The target is the ribosomal silencing factor RsfS from Chlorobiaceae, and the binder is a 119-residue nanobody. The site spans a target helix, several strands and nearby loops.

Target sequence: MPAKKKETAAAPKKAPAEKAAPKKAAPVKVAAKRAPAKKAAVREVDVAELLARRAAELTLEKKCEEVRILDVRALTTMTDFFVIVTADSDRKARAAADHVLEALREDGERPLNIEGMETMRWILLDYVDVVVHIFMPEDRRFYDLESLWSDAAVTTVS

Starting nanobody: EVQLLESGGGLVQPGGSLRLSCAASGRIDEMLKLAWFRQAPGKERELVSEITKSGSTTYADSVKGRFTISRDNSKNTLYLQMNSLKPEDTAVYYCNAKEPGLAGPTDYWGQGTLVTVSS

The predicted pose of the binder on its target:
């Protein structure tokens, strides 16, 4: 079902907007922006952290590289953690995404949204409290989400 | 939708100072990053300084020690204090705000304010 819809995050957006000199605000279309998901999520922090670690481990099982967890709980109400990984081929990216989806479904977790499965360059799996990003190496460097979220505490999972 | 409006530019002699302001129509305390960029004639737009949501700041090497970025969340205003101005600082200065998103930010840009440093 995850066709490239208007709600997809797969469209490349960063390079021209960061360097361009727009005189008038023209919003760049980005992935779905949700209202704050949690207001008093402190009591549920262990569950989301466990899910993030589980997703990260599942990508490692499929040989994803540079597997990192960003703790964004203090920075936004949209989600609790990002899991950001590199898959250096289409096949690895698909295998990692499918593995995460299958294993988490067995755990009773279903994603709210899936983007990027058609191109395999940047896959987004939205589990609400955890958002998994699977990037080709070039796309990870280009979009540089880690710089955007530089205030986040980062854990490297190996 | 957030609108950004810069002010405080003008003509100043070398060694002088200016303070730029950027008024926002939305809450700046929810932005991941606020920044000043500049573009001199014939050159690419470059990052001058940025401040993160947590208050961490960075500066281009060319302005370190002379420029100070700050913000006042209660007034929804970003500032750039520019001291010891040089002719090389002549540019249009732009305010930028990055609103968070799951896949990437929404960038908001102001119209720019011209700073001319001339002897």
């Amino acid at each position: 079902m995850p066709a490239k819809k208007k709600e997809t995050a797969a469209a490349p957006k960063k390079a021209p907007a960061e360097k361009a000199a727009p005189k008038k605000a023209a919003p760049v279309k980005v992935a779905a922006k949700r209202a704050p998901a949690k207001k008093a999520a402190v009591r549920e922090v262990d569950v989301a952290e466990l899910l993030a670690r589980r997703a990260a481990e599942l990508t490692l099982e499929k040989k994803c590289e540079e597997v990192r967890i960003l703790d964004v709980r203090a920075l936004t109400t949209m989600t609790d953690f990002f899991v950001i990984v590199t898959a250096d081929s289409d096949r690895k990216a698909r295998a990692a995404a499918d593995h995460v989806l299958e294993a988490l479904r067995e755990d009773g977790e279903r994603p709210l949204n899936i983007e990027g499965m058609e191109t395999m360059r940047w896959i987004l799996l939205d589990y609400v409290d955890v958002v998994v990003h699977i990037f080709m190496p070039e796309d990870r460097r280009f979009y540089d989400l880690e710089s955007l979220w530089s205030d986040a505490a980062v854990t490297t999972v190996s | 939708e957030v609108q950004l409006l810069e002010s405080g530019g003008g003509l100043v002699q070398p060694g002088g100072s200016l303070r730029l302001s950027c008024a926002a129509s939305g809450r700046i305390d929810e932005m991941l990053k606020l920044a000043w960029f500049r573009q001199a004639p014939g050159k690419e737009r470059e990052l001058v300084s940025e401040i993160t949501k947590s208050g961490s700041t960075t500066y281009a090497d060319s302005v370190k020690g002379r420029f100070t970025i700050s913000r006042d969340n209660s007034k929804n205003t970003l500032y750039l204090q520019m001291n010891s101005l040089k002719p090389e600082d002549t540019a249009v200065y732009y305010c930028n705000a990055k609103e968070p998103g799951l896949a990437g930010p929404t960038d908001y840009w102001g119209q720019g304010t011209l700073v001319t440093v001339s002897s």

Each chain is numbered sequentially, without an antibody numbering scheme. At the start, the nanobody's CDR1 loop meets target S147, L148 and W149, and CDR2 meets L75 and D151. CDR3 lies against a mostly nonpolar surface that includes target M78, F82, W122 and V131. All structures and outcomes here are computed predictions, untested by experiment. Each round makes replacements in the baseline, the best nanobody so far.

Q: What does K33R + T106D do?

A: Computed binding goes down sharply. In CDR1, K33 hydrogen-bonds to the backbone of target S147 and rests against L148, while T106 in CDR3 has no steady contact. The variant cannot be placed reliably, and neither replacement can be blamed alone.

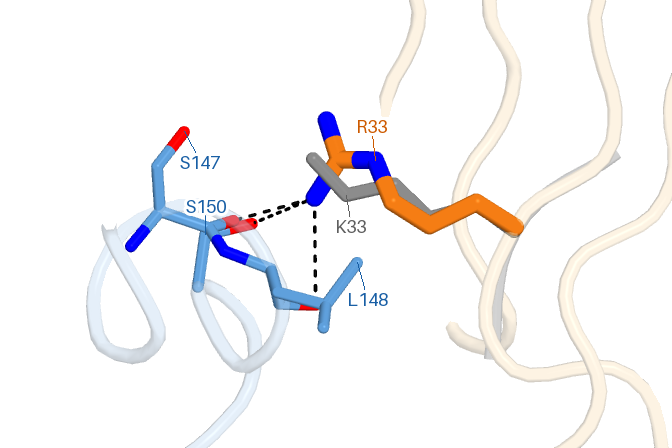
K33R, with the old side chain gray, the new one orange, and target S147, L148 and S150 blue. Throughout, dashed lines are the polar contacts of just the one model drawn; only those that persist from model to model count as bonds in the text.

Q: How does G104P in CDR3 fare?

A: It ranks far lower. Glycine only grazes target L145 and L148. Proline meets target W122 and Y143, but the binder shifts and its K53 stops resting against target L75. The loop may need glycine's backbone freedom.

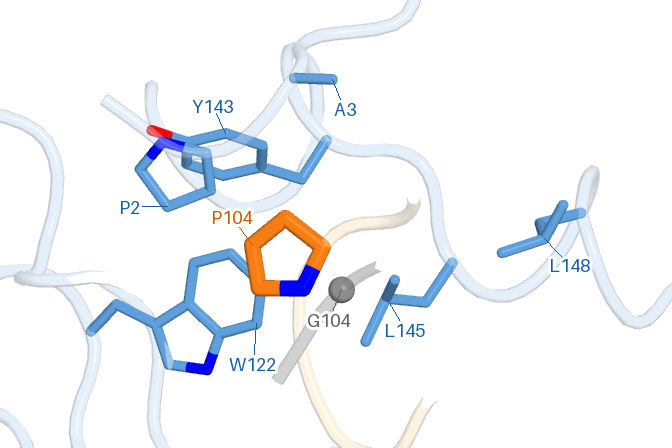
G104P with target W122, Y143, L145 and L148.

Q: What about its neighbour, A103G?

A: This is predicted to be harmless, with no gain, so the baseline stays. Alanine's contact with target W122 gives way to light touches in the same area, while binder L102 gains target V28. The methyl group seems dispensable.

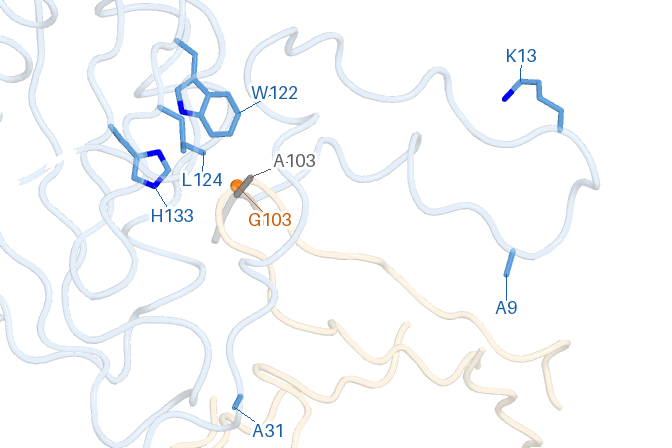
A103G with target W122, L124 and H133.

Q: What happens with L102S in CDR3?

A: The modelled interaction gets much weaker. Leucine nestles among target M78, T79, F82 and V131, and its backbone hydrogen-bonds to H133. With serine, no dependable binding arrangement emerges, probably because a small polar group cannot fill this greasy patch.

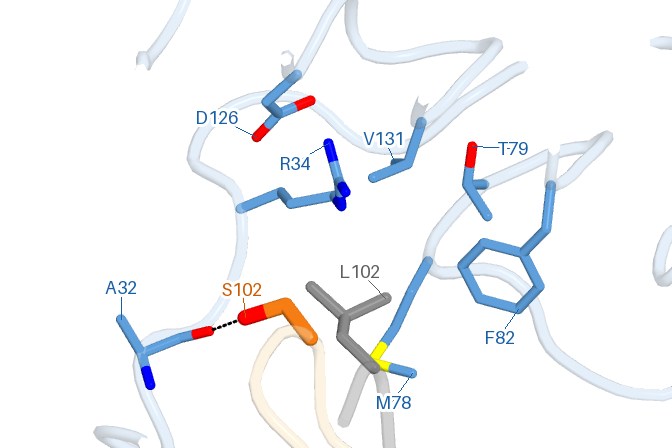
L102S with target M78, T79, F82 and V131.

Q: And G101L, in the same loop?

A: It is predicted to be very harmful. Glycine brushes target M78, F82 and W149. Leucine only brushes M78 and W149, and the binder moves, suggesting that its bulk finds no useful fit.

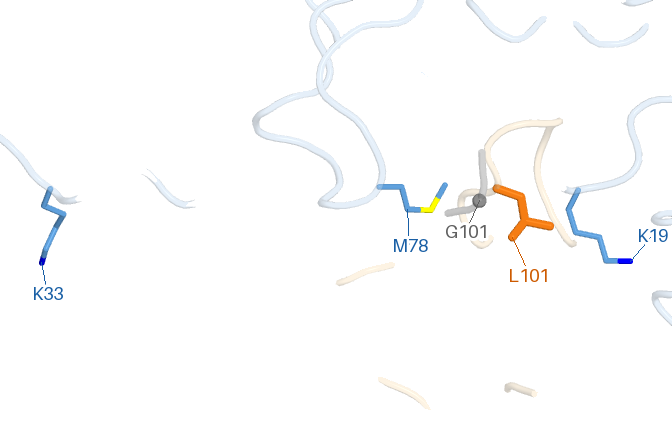
G101L with target K19, K33 and M78.

Q: What does T52S do in CDR2?

A: Computed binding goes up, and T52S enters the baseline. Both side chains hydrogen-bond to target D151. Dropping the methyl group may allow the accompanying shift, in which binder K33 gains a hydrogen bond to target S150.

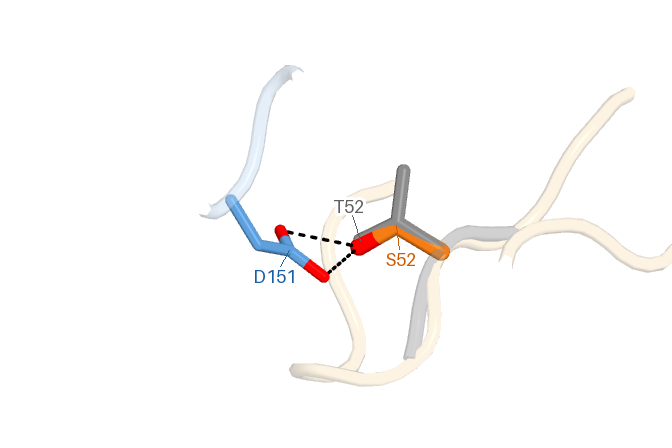
T52S with target D151, the old binder laid onto the new pose.

Q: How does P100R + P105L fare?

A: The variant is expected to be a much weaker binder. These CDR3 prolines lie against target W149 and L148 respectively, and without them the binder's position is uncertain. Their rings may supply both nonpolar contact and loop shape, though this round cannot separate the two replacements.

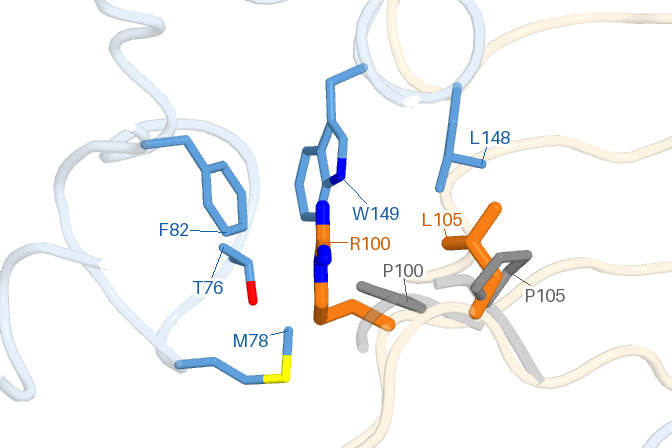
P100R + P105L laid onto the earlier design's pose, with target M78, L148 and W149.

Q: What comes of S54L + S56N in CDR2?

A: The modelled interaction gets stronger, and both are carried forward. L54 gives up serine's side-chain hydrogen bond to target D151, keeps the backbone bond and packing there, and adds nonpolar contact with target L75. N56 turns a faint touch on D151 into a hydrogen bond. Together these gains may outweigh the losses, which include binder K53's bond to the L75 backbone.

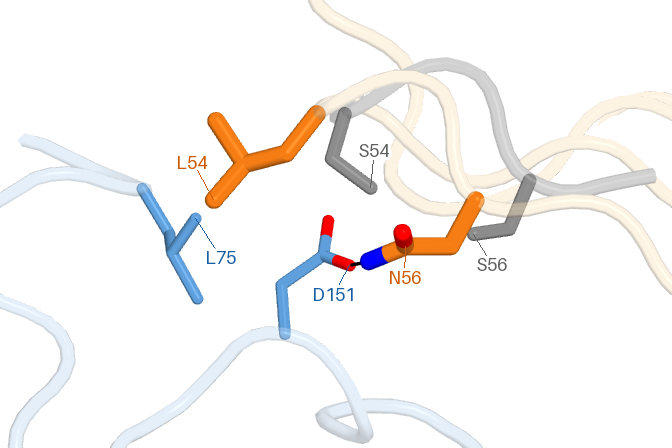
S54L + S56N with target L75 and D151.

Q: What about L102W + G104K in CDR3?

A: The pair ranks far lower. Position 102 trades target M78, T79, V131 and the H133 bond for L124, while K104 reaches target E7. Binder K53 regains its bond to target L75, but binder P100 loses target M78. Tryptophan may be too large for leucine's place, although the lysine could also be responsible.

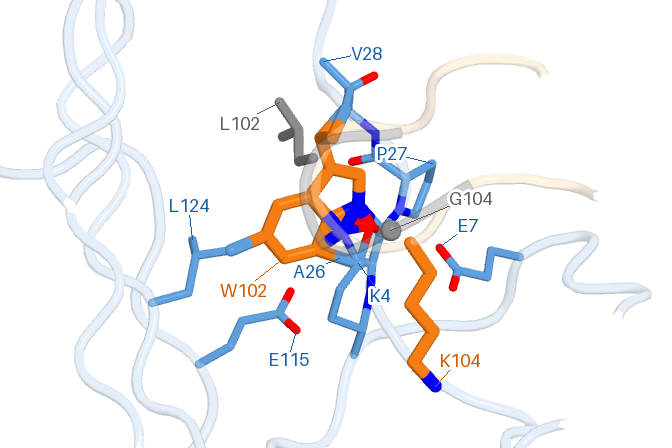
L102W + G104K with target E7 and L124, the old binder laid onto the new pose.

Q: What does G101T do?

A: It is predicted to be helpful and joins the baseline. The binder shifts, yet threonine, like glycine, only skims target M78 and W149. The contacts do not explain the gain.

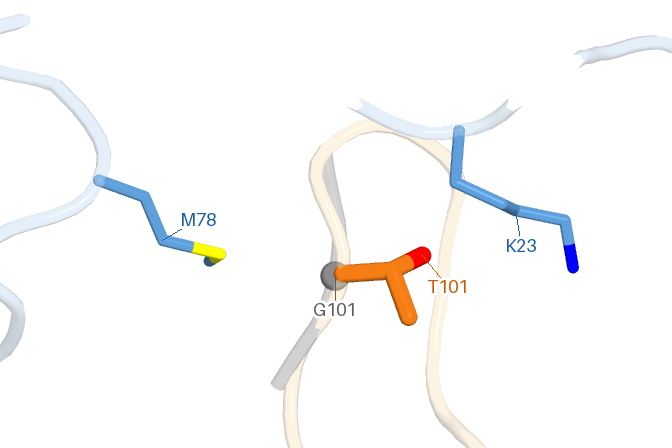
G101T with target K23 and M78, the old binder laid onto the new pose.

Q: How does K33D in CDR1 fare?

A: Computed binding drops steeply. Lysine hydrogen-bonds to target S147 and S150 and lies along L148, whereas the aspartate variant has no reliable placement. A short, negative side chain probably cannot reproduce lysine's reach or its donation of hydrogen bonds.

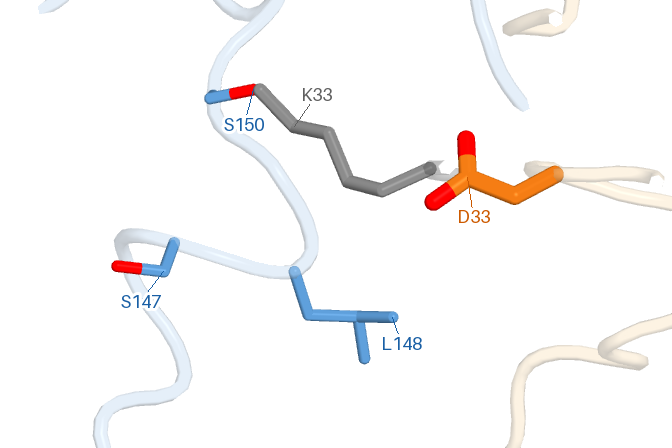
K33D with target S147, L148 and S150.

Q: And K98I in CDR3?

A: A much weaker binder is expected. Lysine rests against target L148, which isoleucine hardly reaches, and binder K53 loses its backbone hydrogen bond to target D151. The shorter, branched side chain may seat the binder less well.

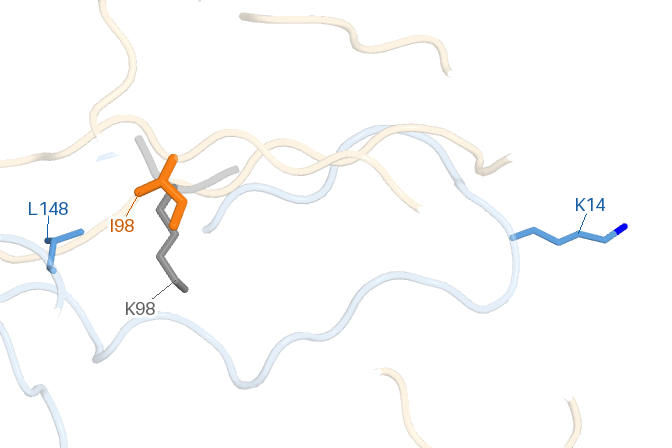
K98I with target K14 and L148.

Q: What happens with T101F?

A: The modelled interaction gets far weaker. Phenylalanine exchanges light touches on target M78 and W149 for contact with K23 as the binder shifts. Taken with the leucine result, this suggests that position 101 has room only for a small side chain.

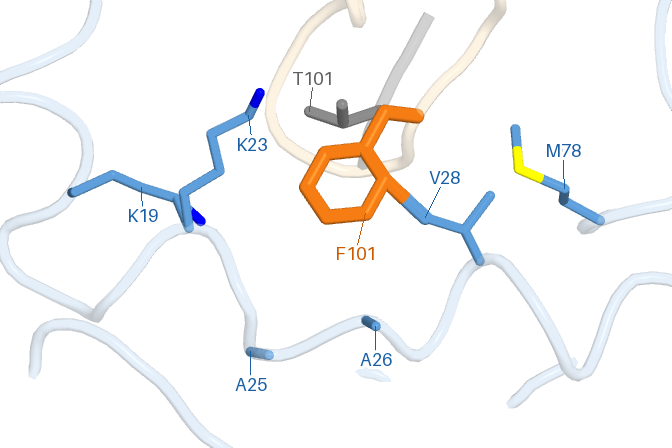
T101F with target K23, V28 and M78.

Q: What does K98Y do?

A: It is predicted to be very harmful. Tyrosine keeps the contact with target L148, but the binder adopts a different pose. Touching L148 is apparently not enough, and lysine's flexibility or charge may matter.

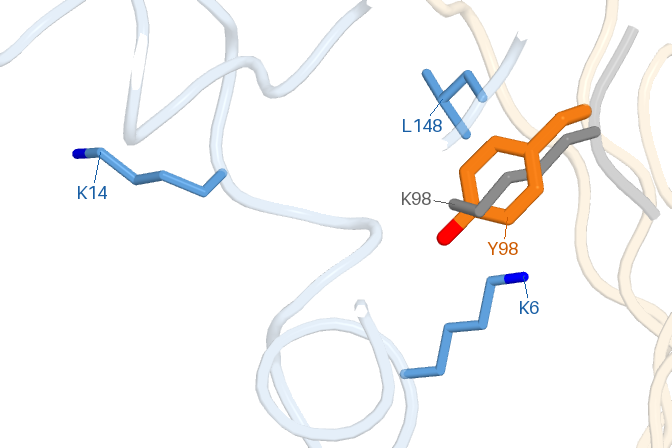
K98Y with target K6, K14 and L148.

Q: How does A103I fare?

A: It ranks about the same and is not kept. Isoleucine leans on target W122 as alanine does. Since glycine is also tolerated, size seems to matter little at this CDR3 position.

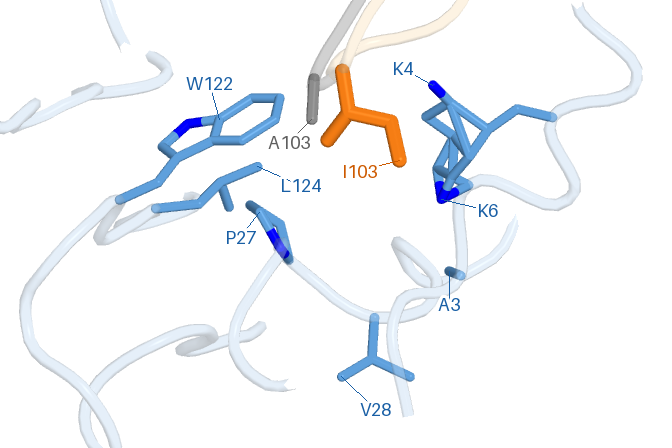
A103I with target W122 and L124.

Q: What comes of L54H + G104W?

A: Computed binding goes down. H54 preserves leucine's contacts with target L75 and D151. W104 presses against target Y143 and L145, where glycine makes little contact, but binder L102 loses target F82. The large ring may displace CDR3, though neither replacement is tested alone.

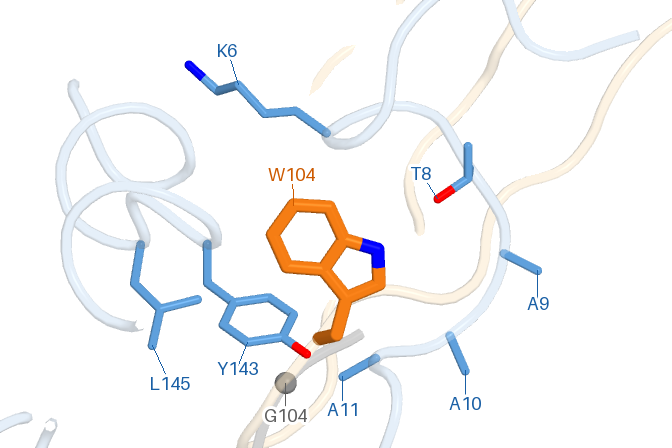
G104W with target Y143 and L145.

The best design carries T52S + S54L + S56N + G101T. It ranks far higher than the start, and its interface is predicted with confidence.

Final nanobody: EVQLLESGGGLVQPGGSLRLSCAASGRIDEMLKLAWFRQAPGKERELVSEISKLGNTTYADSVKGRFTISRDNSKNTLYLQMNSLKPEDTAVYYCNAKEPTLAGPTDYWGQGTLVTVSS

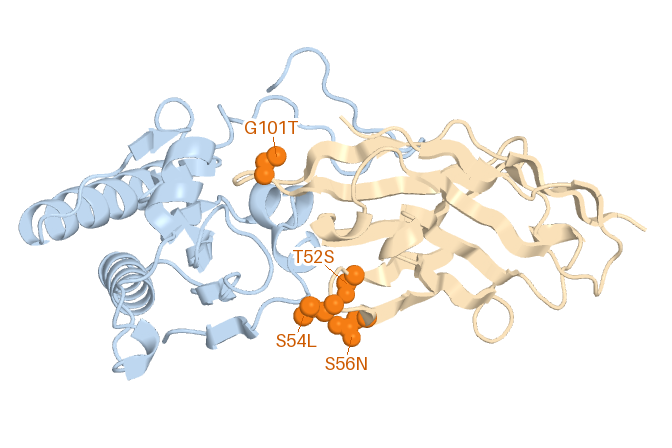
The final complex, with the target pale blue, the binder pale orange and the changed side chains as orange spheres.

For this target, the predictions favor a leucine at binder position 102, filling the patch of target M78, T79, F82 and V131. They favor lysines at 33 and 98 against target L148, with K33 also hydrogen-bonding to S147 and S150. Binder L32, P100 and P105 add nonpolar contact around target L148 and W149. In CDR2, they favor serine at 52 and the pairing of L54 with N56, which surrounds target D151 with hydrogen bonds while covering L75.

Binder position 101 does best with a modest threonine, and 103 accepts glycine, alanine or isoleucine. The predictions argue against bulk at 101, against replacing K33, K98, L102 or the proline pair, and for keeping G104, since every variant that changes it ranks lower despite making new contacts.